Mutating a nanobody against a halobacterial ester cyclase

The target is an ester cyclase from Halobacteria: MTDTTTRSDGAELAQRLIEEVWSKGQLEVIDEIVSEDYVDYFAGEPNVRGREGLKEYVTETRESFPDFGKDIEGLVVNGDSVALRFTATGTHEGEYGGIEPTGKEISFAGSIFFHIDDGEITATYESADMLGLMEQLDAV

The starting nanobody, numbered sequentially along the chain: QVQLVESGGALVQPGGSLRLSCAASGFTVSSYDPRWYRQAPGKEREWVAGMMKRPRIPSYEDSVKGRFTISRDDARNTVYLQMNSLKPEDTAVYYCNVHRKDSYWGQGTQVTVSS

Here is the predicted structure of the unmutated complex.
């Protein structure tokens, strides 16, 4: 019984981060599901630290792409680990990395590996096609 | 209090290389999107290169792609512009800029590429 409950809880935490936080901008959910000691690694490098860092990262991304969303394409759970692949979409309506708004619709794939501890997300390890994104914006 | 100071501008022959530095003090440069601009005599200031603070993704104006590289050294709180295969058209005052909600500018450094 206990192992099934743990796997369900991990999948739910990952789904809430993607759907409620990233796709809807519900930043208060971060205080519920993300650890104070949280770190996001992007392509193996520390990228974001703590709840406030994550709120800022989400906010800035959604300022550039107000309709930003991630669709989960597959999700697996094993113990305290969750992995998912996603397609991210949005419309470039705000400045992004020094690039003025182009109005272009973008789409790119990625994956995230989650580490869960004591009912909270403590780490995410993210890889995404940022080169493809920047090519769609005519920035590389 | 808050300051950006560019250095590394010089007179160089066509085909040469320079590295510009932009040292930040009074704030953490990794909290901002760094950018380089340049202004040739009689022209408006133009964007040359930029980099996202997270993830670290550079972007470049077409005329410098493949020749210029922007980078950031967080331990030294410094942004760089490596300029290779320099052309007379690259002659300008180069300005460092960092951007978030607010924006800070350096005073510029002169790059001259003599034909």
């Amino acid at each position: 019984m206990t192992d099934t409950t743990t796997r369900s809880d991990g999948a739910e935490l990952a789904q809430r981060l993607i759907e409620e936080v990233w796709s809807k901008g519900q930043l208060e959910v971060i205080d519920e599901i993300v650890s104070e000691d949280y770190v996001d690694y992007f392509a193996g490098e520390p990228n974001v630290r703590g709840r406030e860092g994550l709120k800022e990262y989400v906010t800035e991304t959604r300022e550039s792409f107000p309709d930003f969303g991630k669709d989960i394409e597959g999700l697996v759970v094993n113990g305290d680990s969750v992995a998912l692949r996603f397609t991210a979409t949005g419309t470039h309506e705000g400045e992004y990395g020094g690039i003025e708004p182009t109005g272009k619709e973008i789409s790119f794939a990625g994956s995230i590996f989650f580490h869960i501890d004591d009912g909270e997300i403590t780490a995410t390890y993210e890889s995404a096609d940022m080169l493809g994104l920047m090519e769609q914006l005519d920035a590389v | 209090q808050v300051q950006l100071v560019e250095s590394g501008g010089a007179l160089v022959q066509p085909g040469g290389s320079l590295r510009l530095s932009c040292a930040a003090s009074g704030f953490t440069v990794s909290s901002y999107d760094p950018r380089w601009y340049r202004q040739a005599p009689g022209k408006e200031r133009e964007w040359v290169a930029g980099m996202m603070k997270r993830p670290r993704i550079p972007s470049y104006e077409d005329s410098v792609k493949g020749r210029f590289t922007i980078s950031r050294d967080d331990a030294r709180n410094t942004v760089y512009l490596q300029m290779n295969s320099l052309k007379p058209e690259d002659t300008a005052v180069y300005y460092c800029n960092v951007h978030r909600k607010d924006s800070y500018w350096g005073q510029g450094t002169q790059v001259t590429v003599s034909s």

Every structure and binding outcome here is a computational prediction, not a measurement.

The first mutant combined M52F and P58F in the binder's CDR2. Binding-wise, it was predicted to be severely impaired. M52 had rested against the target's loop residues Y96 and G97, while P58 only grazed target V140. The mutant could not be placed reliably, so there were no new contacts to inspect. Rigid rings may have crowded the interface, or losing proline may have loosened the loop.

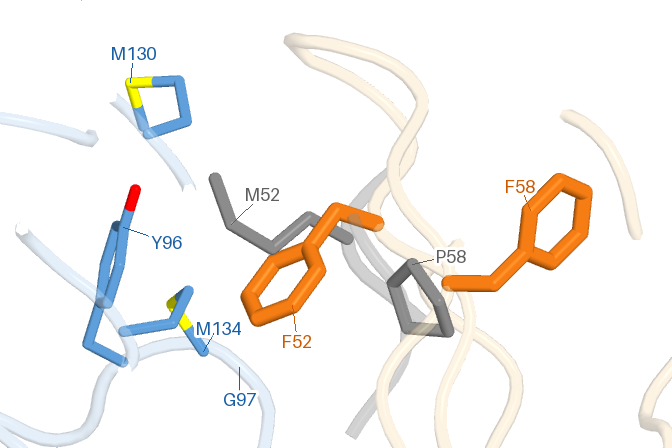
M52F and P58F near target Y96, G97, M130 and M134, with old side chains gray, new ones orange and target residues blue. Only one of the repeated predictions is pictured each time, with dashes for its possible hydrogen bonds; the description keeps to bonds found in a majority of the models.

With D33L in CDR1 and P55A and I57V in CDR2, predicted recognition of the target was much poorer, and the binding position became uncertain. D33 had hardly reached target G97 and G98, but P55 had lain against target F42 and M130, and I57 against M130 and M134. Both CDR2 mutations trimmed carbon from a hydrophobic contact, which plausibly left it underfilled.

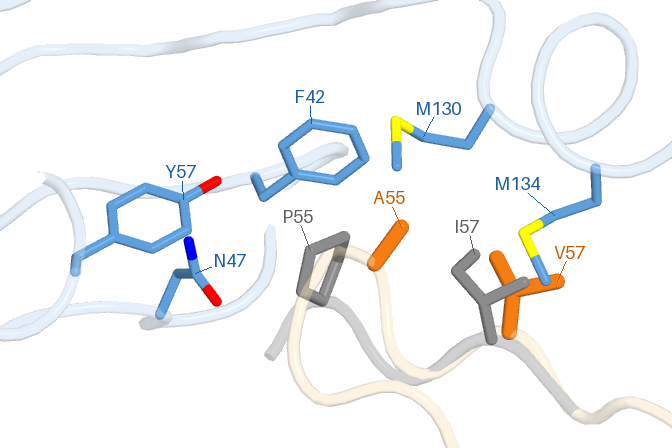
P55A and I57V, overlaid on the earlier design's pose, with target F42, N47, Y57, M130 and M134.

The R35D, R54H and R100F substitutions, one in each CDR, sharply reduced predicted affinity. R35 had formed a salt bridge with target E95. R54 had bridged to target E56 and E60 while leaning on N47 and Y57, and R100 had skimmed the same glutamates. No dependable complex emerged. The set stripped positive charge from a binder facing acidic residues and put an aspartate where E95 could repel it, though the blame could not be divided.

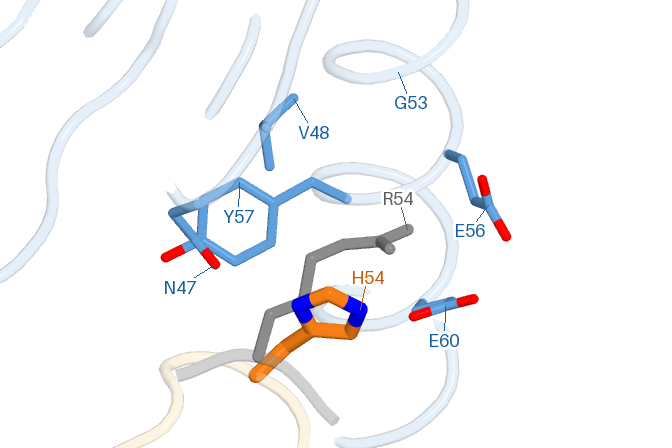
R54H with target N47, V48, E56, Y57 and E60.

For binding, the mutant carrying S59E in CDR2 and H99T in CDR3 was modelled as badly impaired. S59 had sat against target A139, and H99 had hydrogen-bonded to target E95. The new arrangement was unresolved, but threonine may have been too short to reach E95, and glutamate may have been costly beside a nonpolar surface.

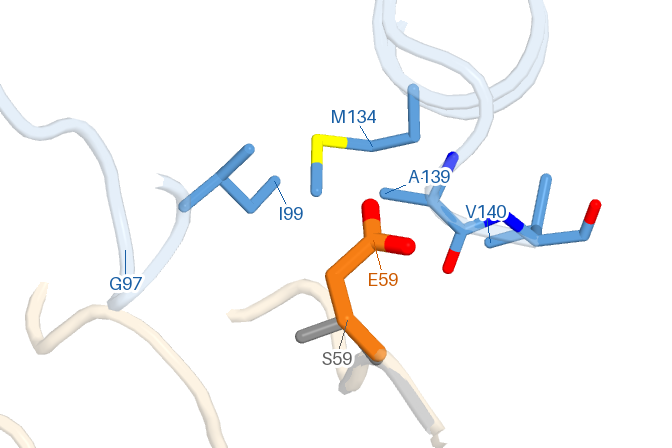
S59E, overlaid on the earlier design's pose, with target G97, I99, M134, A139 and V140.

In the R35K and R100I mutant, computed recognition was poorer, though the drop was less severe than the preceding ones. Again the binder had no trustworthy placement. Lysine kept the charge that had paired with target E95, but it lacks arginine's reach and forked hydrogen-bonding head. Isoleucine removed a positive charge near target E56 and E60. Either could have mattered.

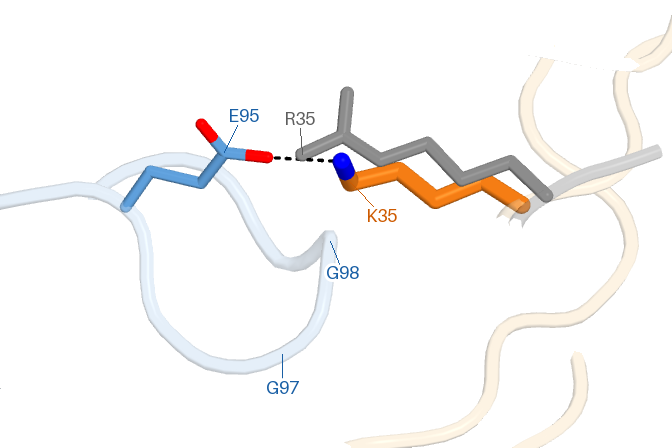
R35K with target E95, G97 and G98.

Substituting M52A, R54G and I57K together was predicted to cut affinity heavily, and left the docking unsettled. Alanine offered little to cover target Y96 and G97, glycine had no side chain for target N47, Y57, E56 or E60, and lysine brought a charge to the spot facing target M130 and M134. All were plausible liabilities.

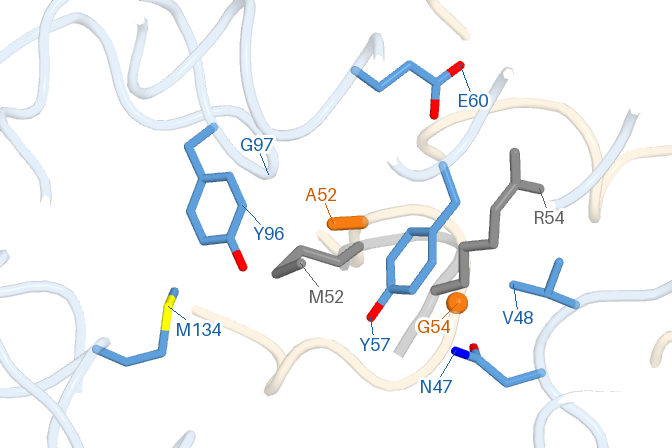
R54G and M52A, overlaid on the earlier design's pose, with target N47, Y57, E60, Y96, G97 and M134.

Predicted binding of the D33G, R35I and I57L mutant was greatly impaired, with no credible orientation on the target. D33 had contributed little direct contact, and leucine kept the greasy character suited to target M130 and M134, albeit with different branching. The most obvious suspect was R35I, since isoleucine cannot form a salt bridge with target E95.

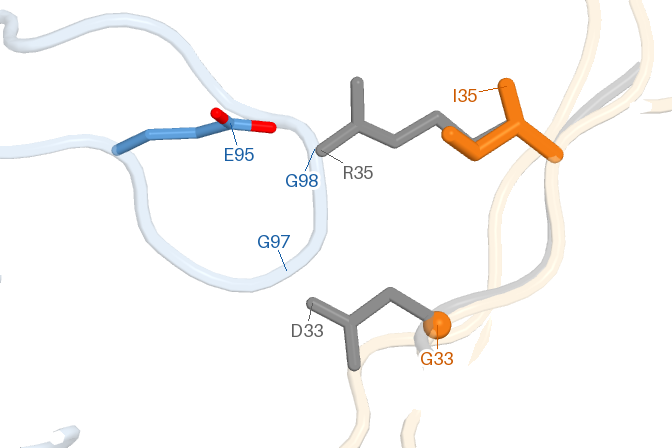
R35I and D33G, overlaid on the earlier design's pose, with target E95, G97 and G98.

With D33F and R35K, both in CDR1, modelled recognition was far poorer and the complex was ill defined. R35K had now accompanied a loss with different partners, hinting that positive charge alone did not satisfy target E95. Phenylalanine may also have been too bulky beside target G97 and G98.

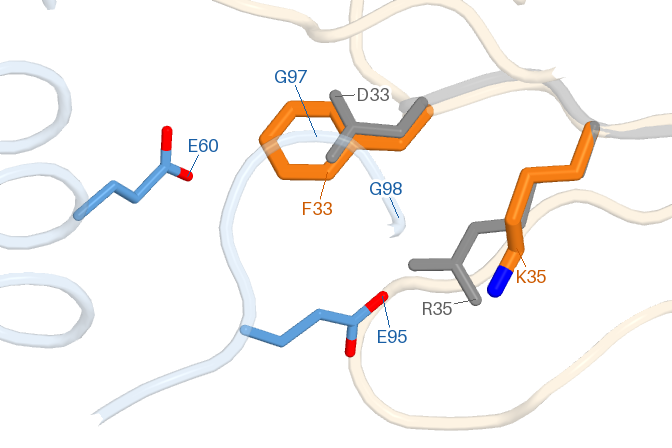
R35K and D33F, overlaid on the earlier design's pose, with target E60, E95, G97 and G98.

The D33R, P55I and P58F substitutions lowered expected affinity steeply. Isoleucine might seem a reasonable partner for target F42 and M130, which P55 had touched, but the model found no convincing way to seat this mutant. With a charge reversed and both CDR2 prolines replaced, the cause stayed open. The starting design remained the parent sequence.

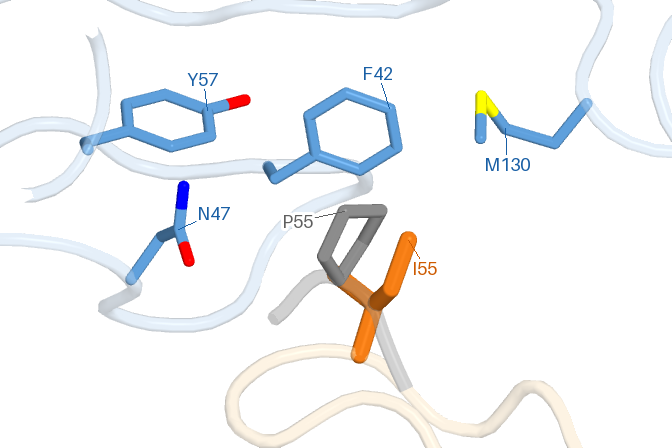
P55I with target F42, N47, Y57 and M130.

Binding-wise, the mutant with M52L, R54H and P55H in CDR2 was predicted to be greatly improved. L52 kept methionine's contacts with target Y96 and G97. H54 gave up the salt bridges to target E56 and E60, but hydrogen-bonded to N47 and E60 and still lay against N47 and Y57. H55 retained proline's contacts with target F42 and M130 and added a hydrogen bond to Y57. The binder's R100 also settled against target E56.

Histidine offers a flat ring for packing and nitrogens for hydrogen bonding, which probably suited this partly polar, partly hydrophobic surface. No mutation could be credited alone, and R54H had already appeared in a losing combination, so its company evidently mattered. All three were carried forward as the new parent sequence.

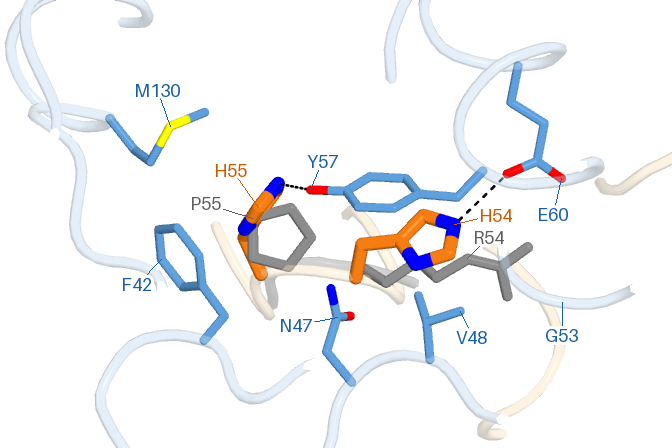
R54H and P55H with target F42, N47, V48, Y57, E60 and M130.

In the L52F and S59V mutant, predicted recognition was much poorer. F52 still touched target Y96 but no longer G97. V59 extended serine's contact with target I99 to M134 and A139. Meanwhile the binder's W47 came away from target I99, H54 lost its hydrogen bond to target E60, and binder Y60 lost a backbone hydrogen bond to target A139. The extra bulk seemed to have shifted the binder, buying local packing at the expense of contacts elsewhere.

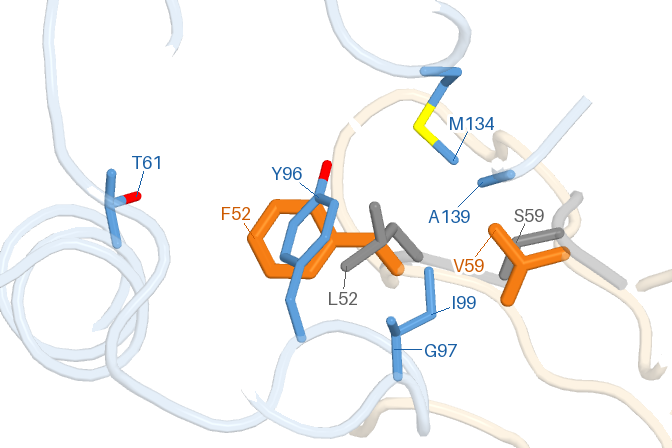
S59V and L52F with target T61, Y96, G97, I99, M134 and A139.

The H54M and I57Y substitutions caused a large fall in computed affinity, and the binder's position could no longer be established. Methionine could not reproduce histidine's hydrogen bonds to target N47 and E60, and tyrosine may have been too large for isoleucine's place against target M130 and M134.

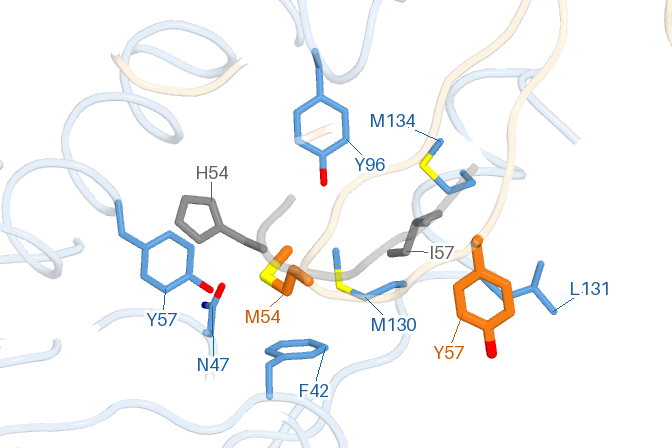
H54M and I57Y with target F42, N47, Y57, Y96, M130, L131 and M134.

Binding of the R35I and I57L mutant was predicted to be strongly impaired. I35 kept arginine's contact with target G98 but lost the E95 salt bridge, and the binder's R100 lost both its packing and its salt bridge with target E56. L57 still met target M130 and M134. That pointed toward the missing charge pairs, although leucine's shape could have contributed.

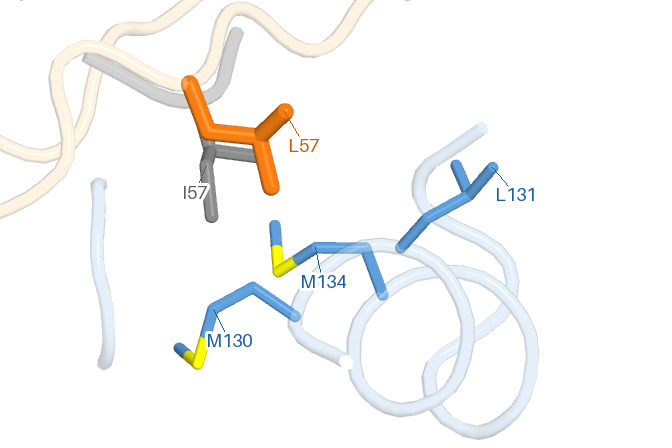
I57L with target M130, L131 and M134.

With K53R in CDR2 and H99K in CDR3, modelled recognition was better. R53 kept lysine's salt bridge with target E60, and K99, like histidine in the parent sequence, only brushed target E95. These contacts did not explain the gain. Arginine may have paired more favorably with the carboxylate, or the added charge at 99 may have complemented the acidic surface. Both mutations joined the parent sequence.

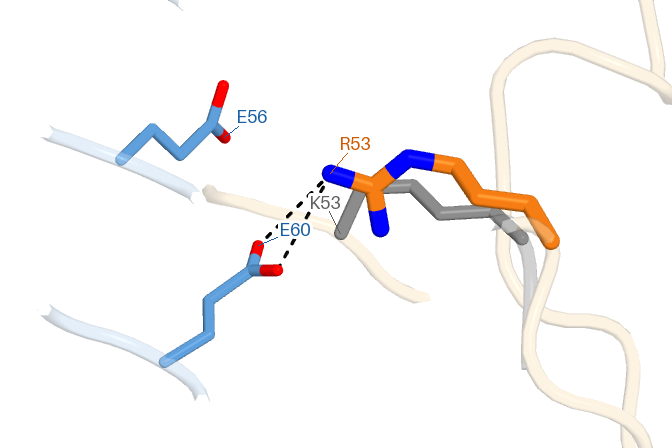
K53R with target E56 and E60.

The G50A, H55N and K99L substitutions markedly reduced predicted affinity. A50, in CDR2, was as marginal as glycine, just reaching target G97 and G98. In this parent sequence, H55 had touched target F42, M130 and M134 and hydrogen-bonded to Y96, whereas N55 kept only F42 and M130. L99 had no stable contact. The binder's S59 gained a hydrogen bond to the backbone of target G97, but H54 let go of target N47, and K101 of target E56. Asparagine probably filled the histidine site poorly, though it was not tested alone.

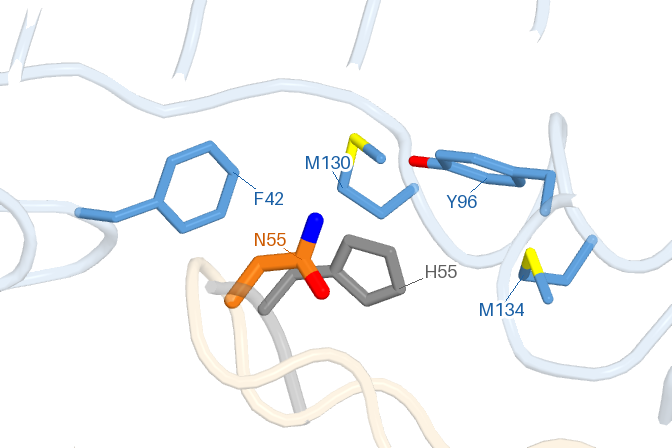
H55N with target F42, Y96, M130 and M134.

Binding-wise, the H54Y, H55N and I57L mutant was computed to be heavily impaired. Y54 lay against target V48 and Y57 without histidine's hydrogen bonds to N47 and E60. N55 kept target F42 and hydrogen-bonded to N47 and Y57, but left M130, M134 and Y96. L57 stayed on the target methionines and traded L131 for Y96. The binder's S59 swapped target A139 for a hydrogen bond to the G97 backbone, R100 and K101 left target E56, and binder D33 ended up close to the like-charged target E60. The new hydrogen bonds apparently could not offset the lost contacts and likely repulsion.

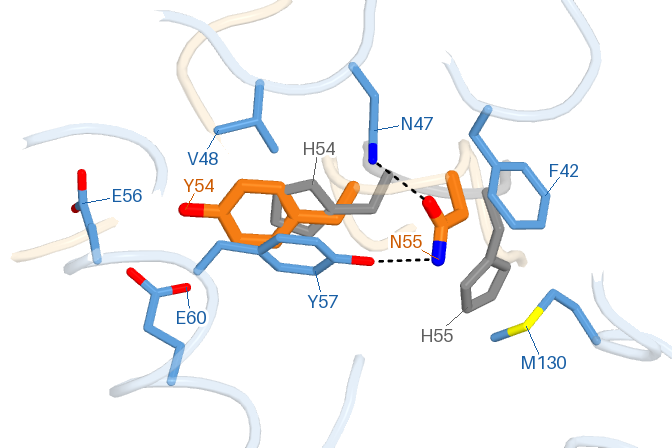
H54Y and H55N with target F42, N47, V48, E56, Y57, E60 and M130.

With R53F and R56N in CDR2 and K101R in CDR3, expected recognition was far poorer. F53 exchanged the salt bridge with target E60 for contact with N47, and N56 lost arginine's contact with target E45. R101 kept target E56, reached T59 and formed a salt bridge with E63. The binder's R100 gained a salt bridge to target E60 but stopped resting on E56, while H55 lost its hold on target Y96 and M134. New salt bridges from CDR3 did not seem to compensate for a weakened CDR2.

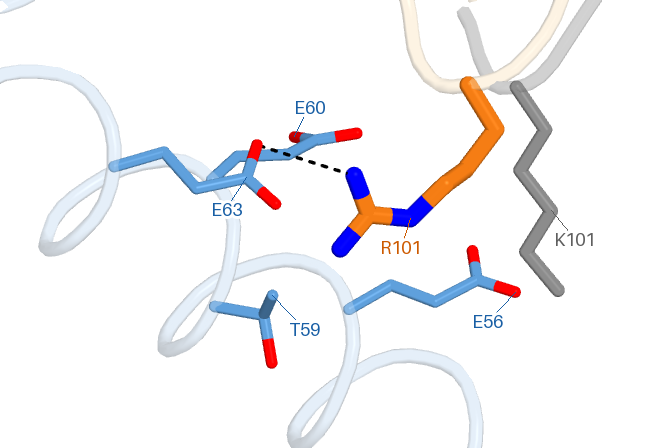
K101R with target E56, T59, E60 and E63.

The L52W and S59E substitutions reduced predicted affinity drastically and gave no reliable complex. Tryptophan was probably too big for leucine's spot against target Y96 and G97, consistent with the losses involving phenylalanine there. Glutamate again put a larger, charged group where serine had met target A139.

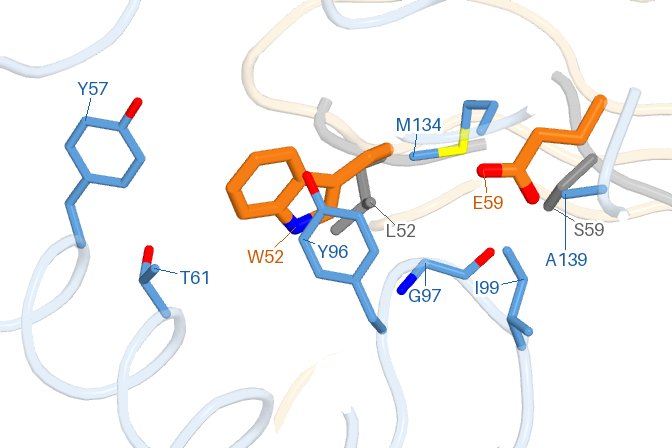
S59E and L52W with target Y57, T61, Y96, G97, I99, M134 and A139.

The best design overall therefore carried M52L, K53R, R54H, P55H and H99K. It was predicted to bind far better than the start, with a confidently modelled interface.

Its sequence: QVQLVESGGALVQPGGSLRLSCAASGFTVSSYDPRWYRQAPGKEREWVAGMLRHHRIPSYEDSVKGRFTISRDDARNTVYLQMNSLKPEDTAVYYCNVKRKDSYWGQGTQVTVSS

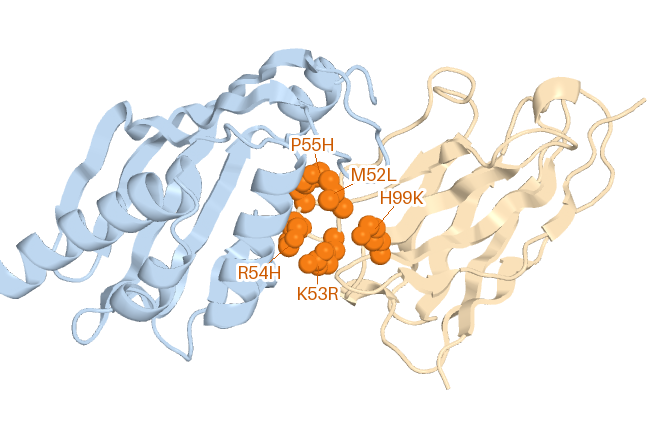
The final complex, with the target pale blue, the binder pale orange and side chains that differ from the start as orange spheres.

The predictions favored an interface carried mainly by CDR2, although mutations always came in groups, so single-position preferences are inferences. The binder did best with a medium-sized aliphatic residue at 52 against target Y96 and G97, histidine at 54 hydrogen-bonding to target N47 and E60, and histidine at 55 between target F42, M130, M134 and Y96. Isoleucine suited 57, facing target M130, L131 and M134, and a small serine suited 59, beside target A139. The binder's framework added W47 against target G97 to I99, and Y60 and K65 along the target's last few residues.

Around that core, the models favored positive side chains facing the target's glutamates: R35 with E95, R53 with E60, R56 against E45, R100 and K101 against E56, and K99 loosely near E95. They argued against replacing R35, even with lysine, and against stripping those charges, putting aromatic bulk at 52 or 57, enlarging 59, or swapping the histidines for residues that supply only packing or only hydrogen bonds.